# Reading an antibody interface through its substitutions

The starting design was an antibody Fv, a pair of heavy and light variable domains, modelled against an acyl-CoA thioester hydrolase from Bacillaceae. Every structure here was computed, and every verdict on binding came from a predicted interface score, not a measurement. Residues are numbered sequentially along each chain, not by an antibody scheme.

Target: MDVKVRVAETDMLGHVNNSSYFIYMEETRLDFLQKLGMEVHSDDYMIVLASAKCDFVRQGYYGQTLEINTIVKRIGRTSFTLVNEISDKESGDLIANGEVIIVYFDIAKQKPAELPESFKAPLQEHLDPA

Starting design: VH: QVQLQQPGTELVNPGASLKMSCKTSGYTFTSRSMHWVKQTPGQGLEWIGAIVPSNGKTSYSQKFKGKATLTTDTSSSTAYMQLSSLTSEDSAVYYCARSFLGSFHYWGQGTSVTVSS VL: QIVLTQSPSSLAVSVGEKVTLSCKSSQSLVLKNGKNYFLAWYQQKSGRSPKLLLHWASTRASGVPDRFTGSGSGTDFTLTISSVKAEDLAVYYCQQNLEKPLTFGGGTKLEIK

Predicted starting complex, target first:
């Protein structure tokens, strides 16, 4: 997924705000899950973000196109971990790395539940433990 | 499972050109940069250059400008390196390596090139 | 370009011993904001391609045993093997990716007595 950095997403020096990366990560995550055919909500369950972190490796700048690639790092019993590699599309240079832990949540029982096979199977096709 | 497949050995004449392949599977080819690395017993590991498959942009170590040319074929998920005007100094093992988070998490098995004197 | 100098060039140790390998950079590998994102360590066994051990100076790649640890910052980096096993016979390379051209150290050959 590509993101063109806009002025509103930068500070006075033209550097991407740290908070902007979390917005890029969220948009990319939703796009990734939708492409896998995974619904993030239903009457029976929901996908809950349990944690998110981002390492800011190099500065991002206004006018850059950021290429954001998603992999599945780990598939657990009730959760899975995604990595977002954020690179400058022009150079291939690493800009940032996002990591999120997502929990499959049973709405009726109000607690985490085991990931169904309909979730695990598509995630396994994108598993890259690196 | 990510795989990078390279031909094992190449014996070539001085002055010739050689185009070697790195065929990938198990990931989206256009999502990661591909790098090429030369290994010789006396000079160790040397970075040759990289290509961004999504747009074809390349970067080269100055030592290899004019010697190496990096290309891709996205329809076959294959990266290529062409070495021109081969000499005995080009005899080496050549690796393709896929970057992730700035480092080379996956390597091909290497192509051993011997340029006959 | 950035030169990486590894020491020692070779060493031989017994199984179970602790090993510390050095990598020194000709310039700092830390940008103004101070984290070590630009150093990696590779293991290469005879006849095989390199295998990533550590990236970002100290982060282990998937499947790498915890006896391999990385430390250091700026210009001075170390790889430590806390209790060497026979399977650790290899050449170990450090590599920087702060700036192009990417460069590797000359390697340290680890032999098992």

The Fv sat across several target strands and their adjoining loops. Heavy R32, K57 and R98 formed salt bridges with target E85, E90 and D128, respectively, while heavy F100 and L101 packed around target E85. Light Y37, F38 and W56 gathered around target V57, and light K100 reached target D93.

Each variant was made from, and compared with, the best design so far, called the incumbent.

## 1. Heavy V52->I

Heavy V52->I reduced predicted binding. The CDR-H2 valine had only grazed the target loop from K89 to G92. Isoleucine added a single carbon, yet the variant could not be placed with confidence, a result the old contacts did not explain.

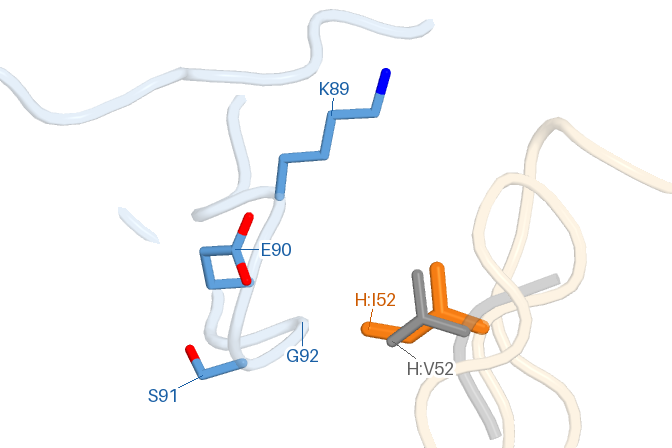
Heavy V52->I beside target K89, E90, S91 and G92, with the old side chain gray, the new one orange and target residues blue. Only one of the repeated predictions is pictured each time, with dashes for its possible hydrogen bonds; the description keeps to bonds found in a majority of the models.

## 2. Light K100->A

Light K100->A was inferior by the score. This CDR-L3 lysine had formed a salt bridge with target D93 and a hydrogen bond to the backbone of target S91. Alanine offers neither charge nor reach, which probably explained why no reliable pose emerged.

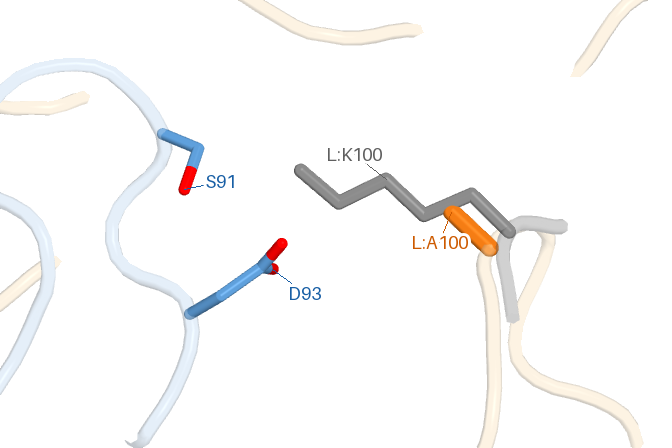
Light K100->A, laid onto the earlier pose, with target S91 and D93.

## 3. Heavy L101->N

With heavy L101->N, predicted binding fell. The CDR-H3 leucine had packed against target E85, L94 and N97, its backbone hydrogen-bonding to E85. The variant's placement was uncertain. Asparagine is similar in size but polar, so the site probably depended on leucine's hydrocarbon surface and shape.

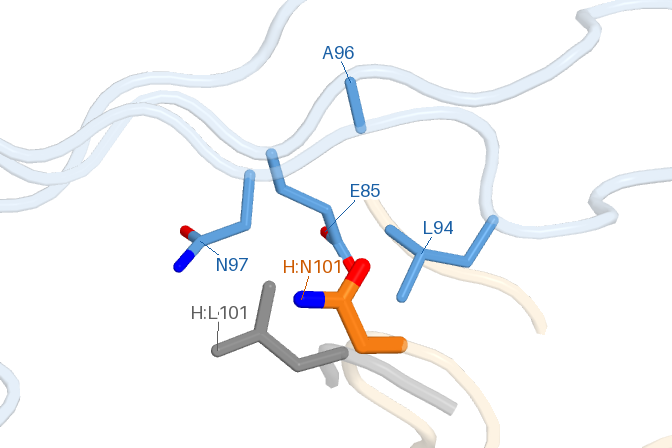
Heavy L101->N, laid onto the earlier pose, with target E85, L94, A96 and N97.

## 4. Heavy H105->M and light Y37->M

Pairing heavy H105->M with light Y37->M reduced predicted binding. The CDR-H3 histidine had rested on target A130. The CDR-L1 tyrosine had hydrogen-bonded to target D55 and packed against D55 and V57. Flexible methionines replaced both rings and the pose became doubtful, though neither substitution could be blamed individually.

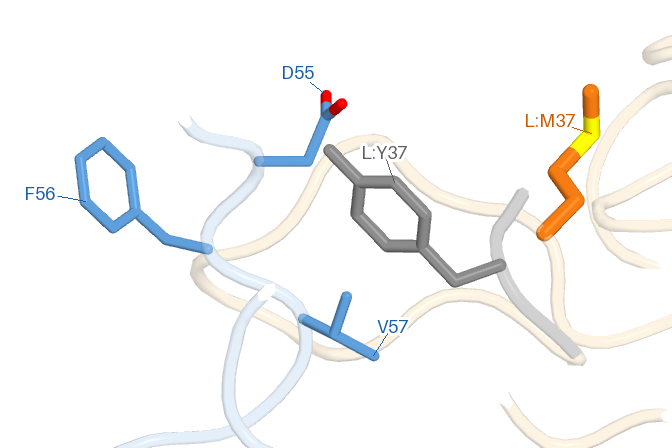
Light Y37->M, laid onto the earlier pose, with target D55, F56 and V57.

## 5. Light L31->I

The light L31->I variant scored below the incumbent and had no dependable pose. The CDR-L1 leucine had made only marginal contact with target V57 and R58. Isoleucine branches closer to the backbone, which may have hindered the loop's fit.

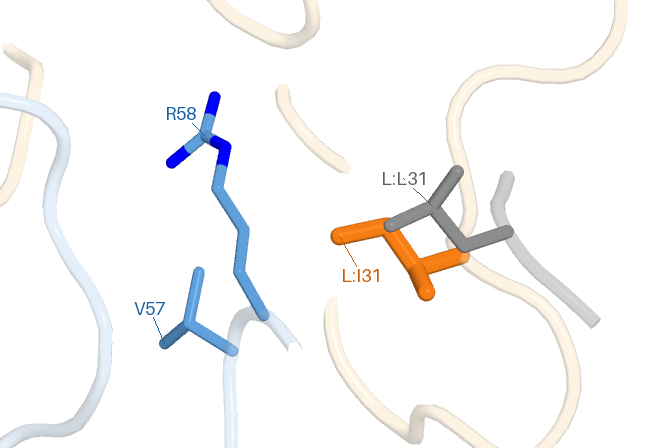
Light L31->I beside target V57 and R58.

## 6. Heavy G102->V

Predicted binding was reduced by heavy G102->V. The CDR-H3 glycine had scarcely reached target L94, and the valine variant gave no trustworthy arrangement. Glycine permits backbone angles that valine resists, so loop shape may have mattered more than direct contact.

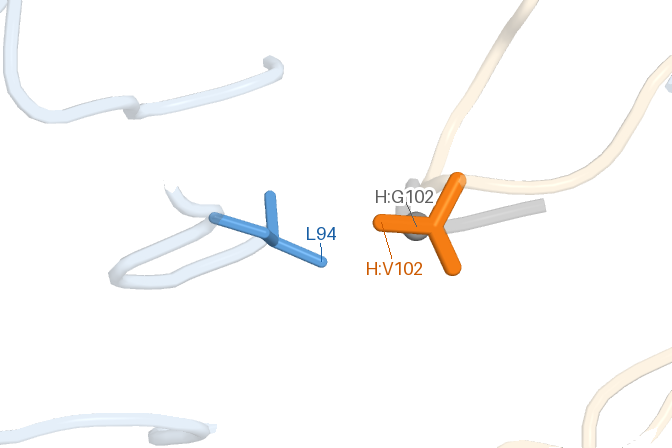
Heavy G102->V near target L94.

## 7. Heavy R32->G

Heavy R32->G proved inferior by the score. Removing this CDR-H1 side chain took away the salt-bridge partner of target E85, a likely reason that the complex could no longer be modelled confidently.

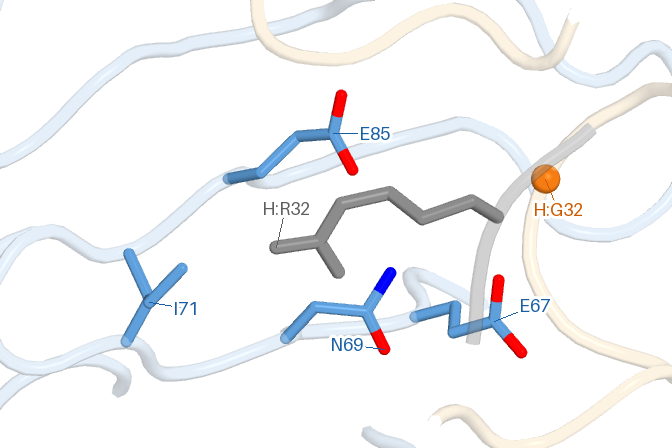
Heavy R32->G with target E67, N69, I71 and E85.

## 8. Heavy S31->T and heavy V52->F

Together, heavy S31->T and V52->F lowered predicted binding. The CDR-H1 serine had packed against target N69 and hydrogen-bonded to it through the backbone, while the valine lay at the edge of the target's K89 to G92 loop. Both side chains grew, but the unresolved pose could not show whether either caused crowding.

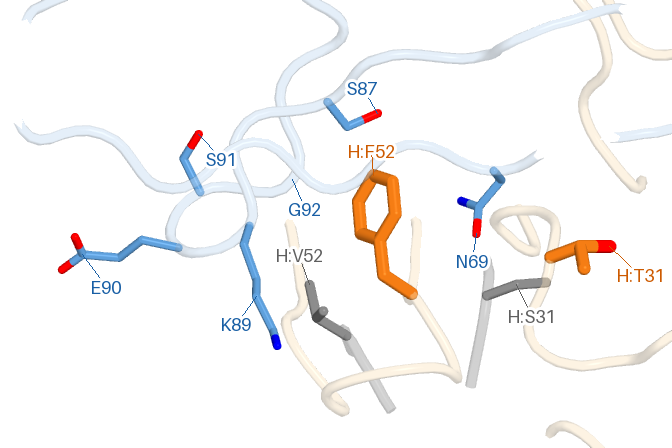
Heavy S31->T and V52->F with target N69, S87, K89, E90, S91 and G92.

## 9. Heavy S54->W and heavy L101->W

The variant carrying heavy S54->W and L101->W was inferior by the score, and its position was unclear. The CDR-H2 serine had only brushed target E67 and K89, whereas the leucine had been well packed. Tryptophan may have been too bulky at either site.

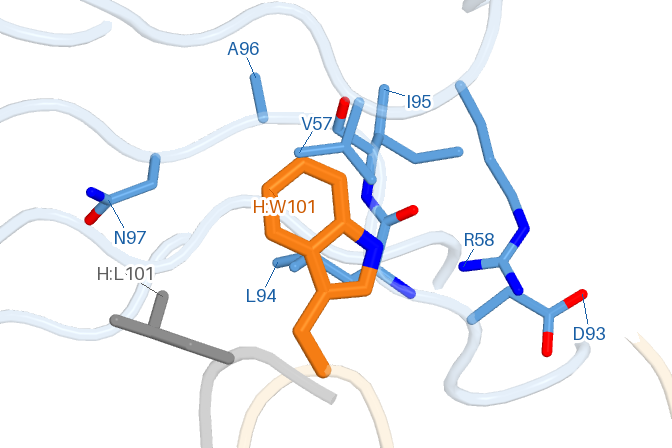
Heavy L101->W, laid onto the earlier pose, with target V57, R58 and D93 through N97.

## 10. Heavy S54->M and light Y37->K

Combining heavy S54->M with light Y37->K weakened predicted binding. Methionine put a longer, nonpolar side chain near target E67 and K89. Lysine could in principle have paired with target D55, but it gave up the tyrosine's ring, and no convincing pose supported such a bridge. The two effects could not be separated.

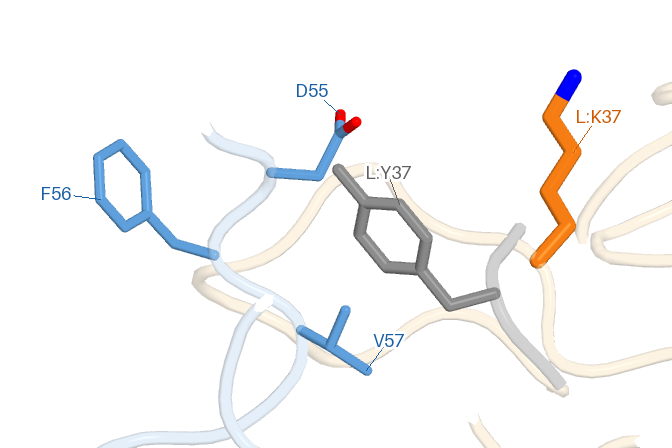
Light Y37->K, laid onto the earlier pose, with target D55, F56 and V57.

## 11. Light Y37->F

Light Y37->F reduced predicted binding and left the pose in doubt. Phenylalanine kept the ring and lacked only the hydroxyl, suggesting that the hydrogen bond to target D55 helped hold the starting arrangement.

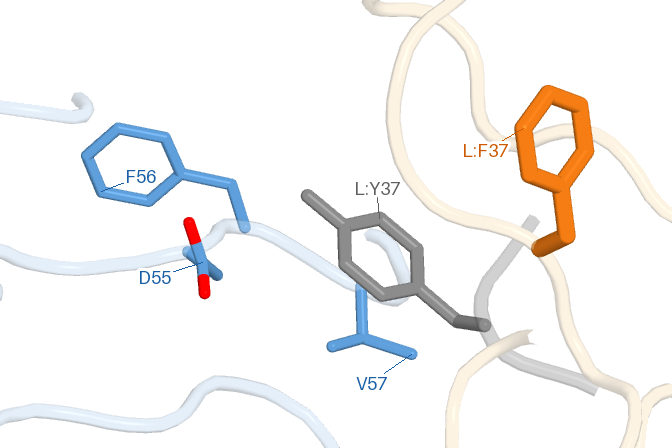
Light Y37->F beside target D55, F56 and V57.

## 12. Heavy L101->V and light Y37->I

Heavy L101->V with light Y37->I scored below the incumbent, without a credible pose. Valine shortened the side chain that had reached target L94, and isoleucine could not hydrogen-bond to target D55 as tyrosine had. Either loss might have sufficed, although both positions remained hydrophobic.

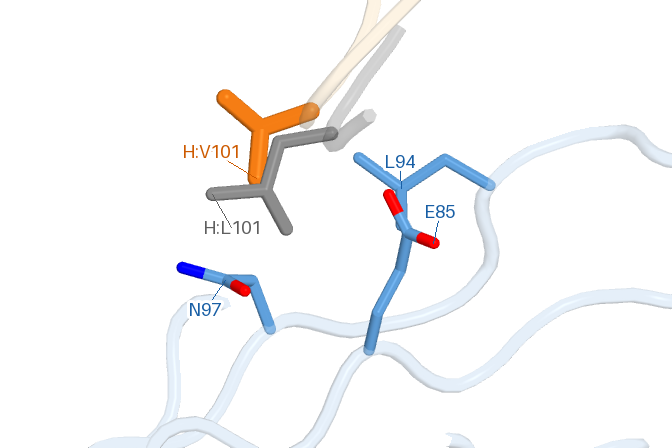
Heavy L101->V with target E85, L94 and N97.

## 13. Heavy R32->S

Predicted binding dropped with heavy R32->S, and the placement was unreliable. Serine is polar but short and uncharged. Taken with the glycine variant, this suggested that target E85 needed a long, positively charged partner.

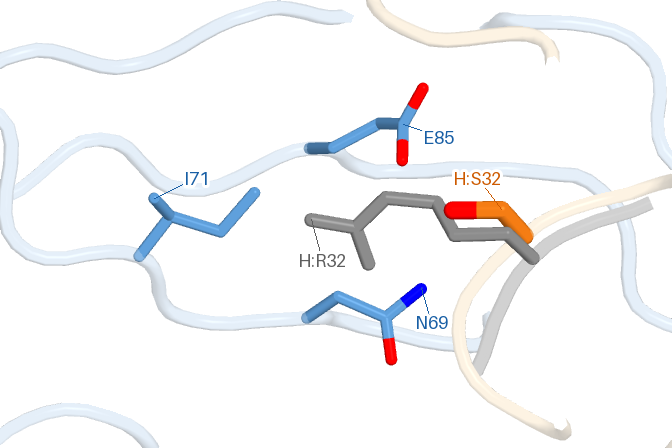
Heavy R32->S with target N69, I71 and E85.

## 14. Light L31->A

Light L31->A greatly improved predicted binding, and the variant became the incumbent. Where leucine had hardly met target V57 and R58, alanine packed on V57. Neighbouring light K32 gained a backbone-to-backbone hydrogen bond with target V57 and packed against target R58 and Q59.

The smaller side chain probably let CDR-L1 settle closer to the target, which the equally bulky isoleucine would not have allowed. Light Y37 lost its hydrogen bond and packing at target D55 and V57, so contacts that seemed important in one arrangement were dispensable in another.

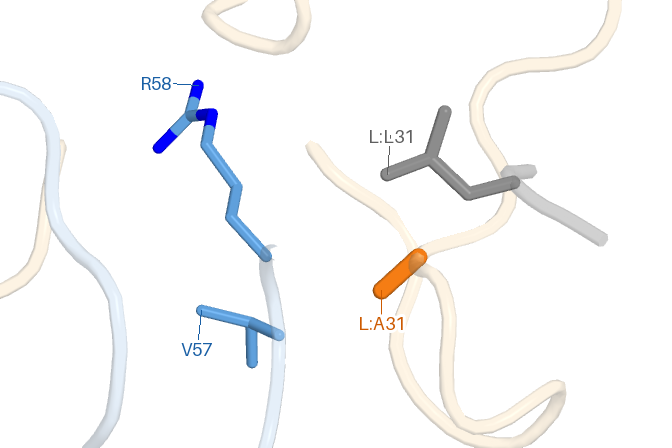
Light L31->A beside target V57 and R58.

## 15. Heavy Y106->I and light A31->L

Heavy Y106->I with light A31->L was far inferior by the score and yielded no secure pose. In the incumbent, the CDR-H3 tyrosine only skimmed target D128 and A130, while the alanine packed on target V57. Restoring leucine undid the previous substitution and plausibly explained much of the loss, but the tyrosine's share remained unknown.

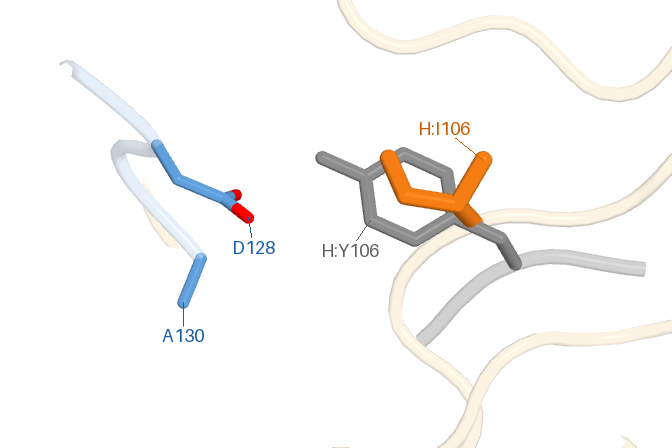
Heavy Y106->I near target D128 and A130.

## 16. Heavy V52->I and light N97->A

Heavy V52->I with light N97->A improved predicted binding, and both passed into the new incumbent. Isoleucine packed on target G92, which valine had merely approached. In CDR-L3, alanine kept the asparagine's hydrogen bond to target R58, since that bond used the binder's backbone.

Heavy V52->I had scored poorly alone in the starting design. Here it accompanied two light-chain alanines, so its effect may have depended on context, or light N97->A may have supplied the gain.

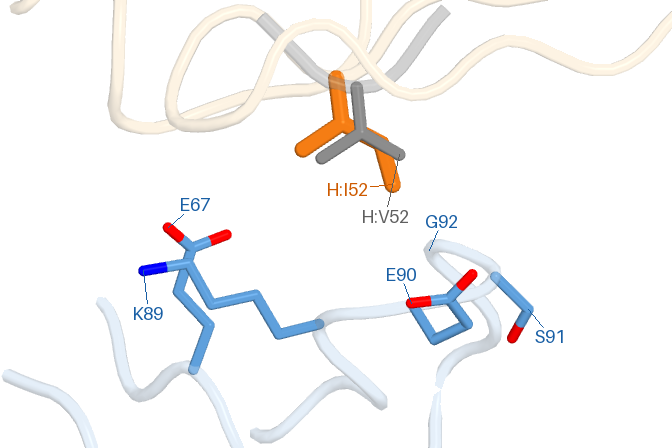
Heavy V52->I with target E67, K89, E90, S91 and G92.

## 17. Light F38->Q

Light F38->Q sharply reduced predicted binding. The CDR-L1 phenylalanine had packed against target V57 and R58, but glutamine kept only a faint contact with V57. Light N36 also lost its packing on target V57, although light W56 gained some on target D55. A flexible, polar side chain was probably a poor replacement for the ring that covered this patch.

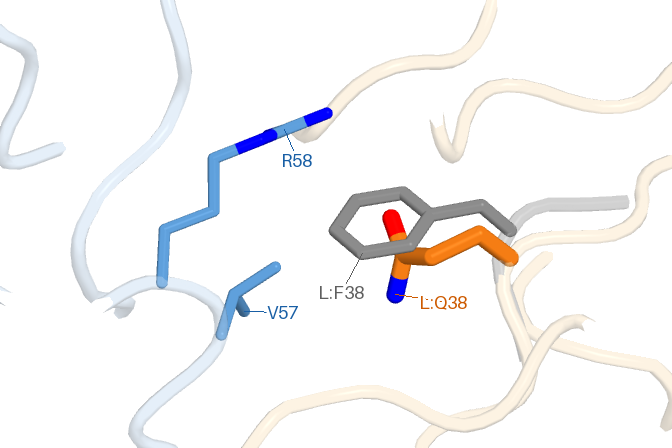
Light F38->Q beside target V57 and R58.

## The final design

The best design was variant 16, carrying light L31->A, heavy V52->I and light N97->A. It was far superior to the start by the score, although its predicted interface was only moderately confident.

Final design: VH: QVQLQQPGTELVNPGASLKMSCKTSGYTFTSRSMHWVKQTPGQGLEWIGAIIPSNGKTSYSQKFKGKATLTTDTSSSTAYMQLSSLTSEDSAVYYCARSFLGSFHYWGQGTSVTVSS VL: QIVLTQSPSSLAVSVGEKVTLSCKSSQSLVAKNGKNYFLAWYQQKSGRSPKLLLHWASTRASGVPDRFTGSGSGTDFTLTISSVKAEDLAVYYCQQALEKPLTFGGGTKLEIK

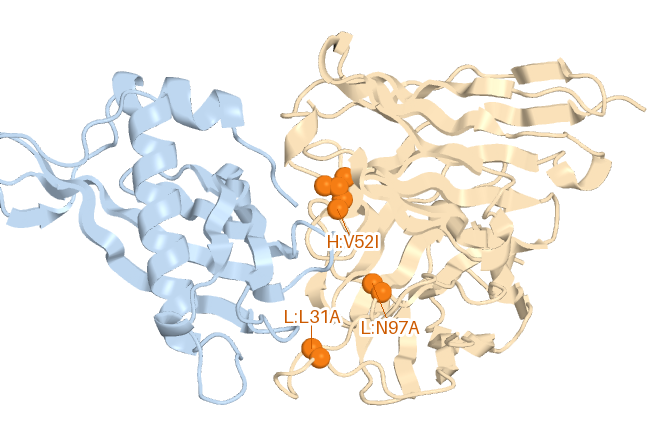
The final complex, with the target pale blue, the binder pale orange and side chains that differ from the start as orange spheres.

## What the predictions favored

Along target F56 to Q59, the predictions favored a closely fitted CDR-L1: a small side chain at light 31, an aromatic ring at light 38, and backbone hydrogen bonds from light K32 and N33 to target V57 and F56. Light A97 and L98 bound target R58 through their backbones.

The acidic target residues favored long, positive partners, notably heavy R32 for E85 and light K100 for D93. The salt bridges from heavy K57 to target E90 and heavy R98 to target D128 persisted but were never tested.

In CDR-H3, the models favored leucine at heavy 101 against target L94, followed by glycine. The untested heavy F100 packed on target I71, V83, E85 and A130. Isoleucine at heavy 52 suited target G92, but appeared in a better design only alongside the light-chain alanines.

The predictions argued against removing the tested salt bridges, putting polar side chains at heavy 101 or light 38, and adding bulk at heavy 102 or light 31.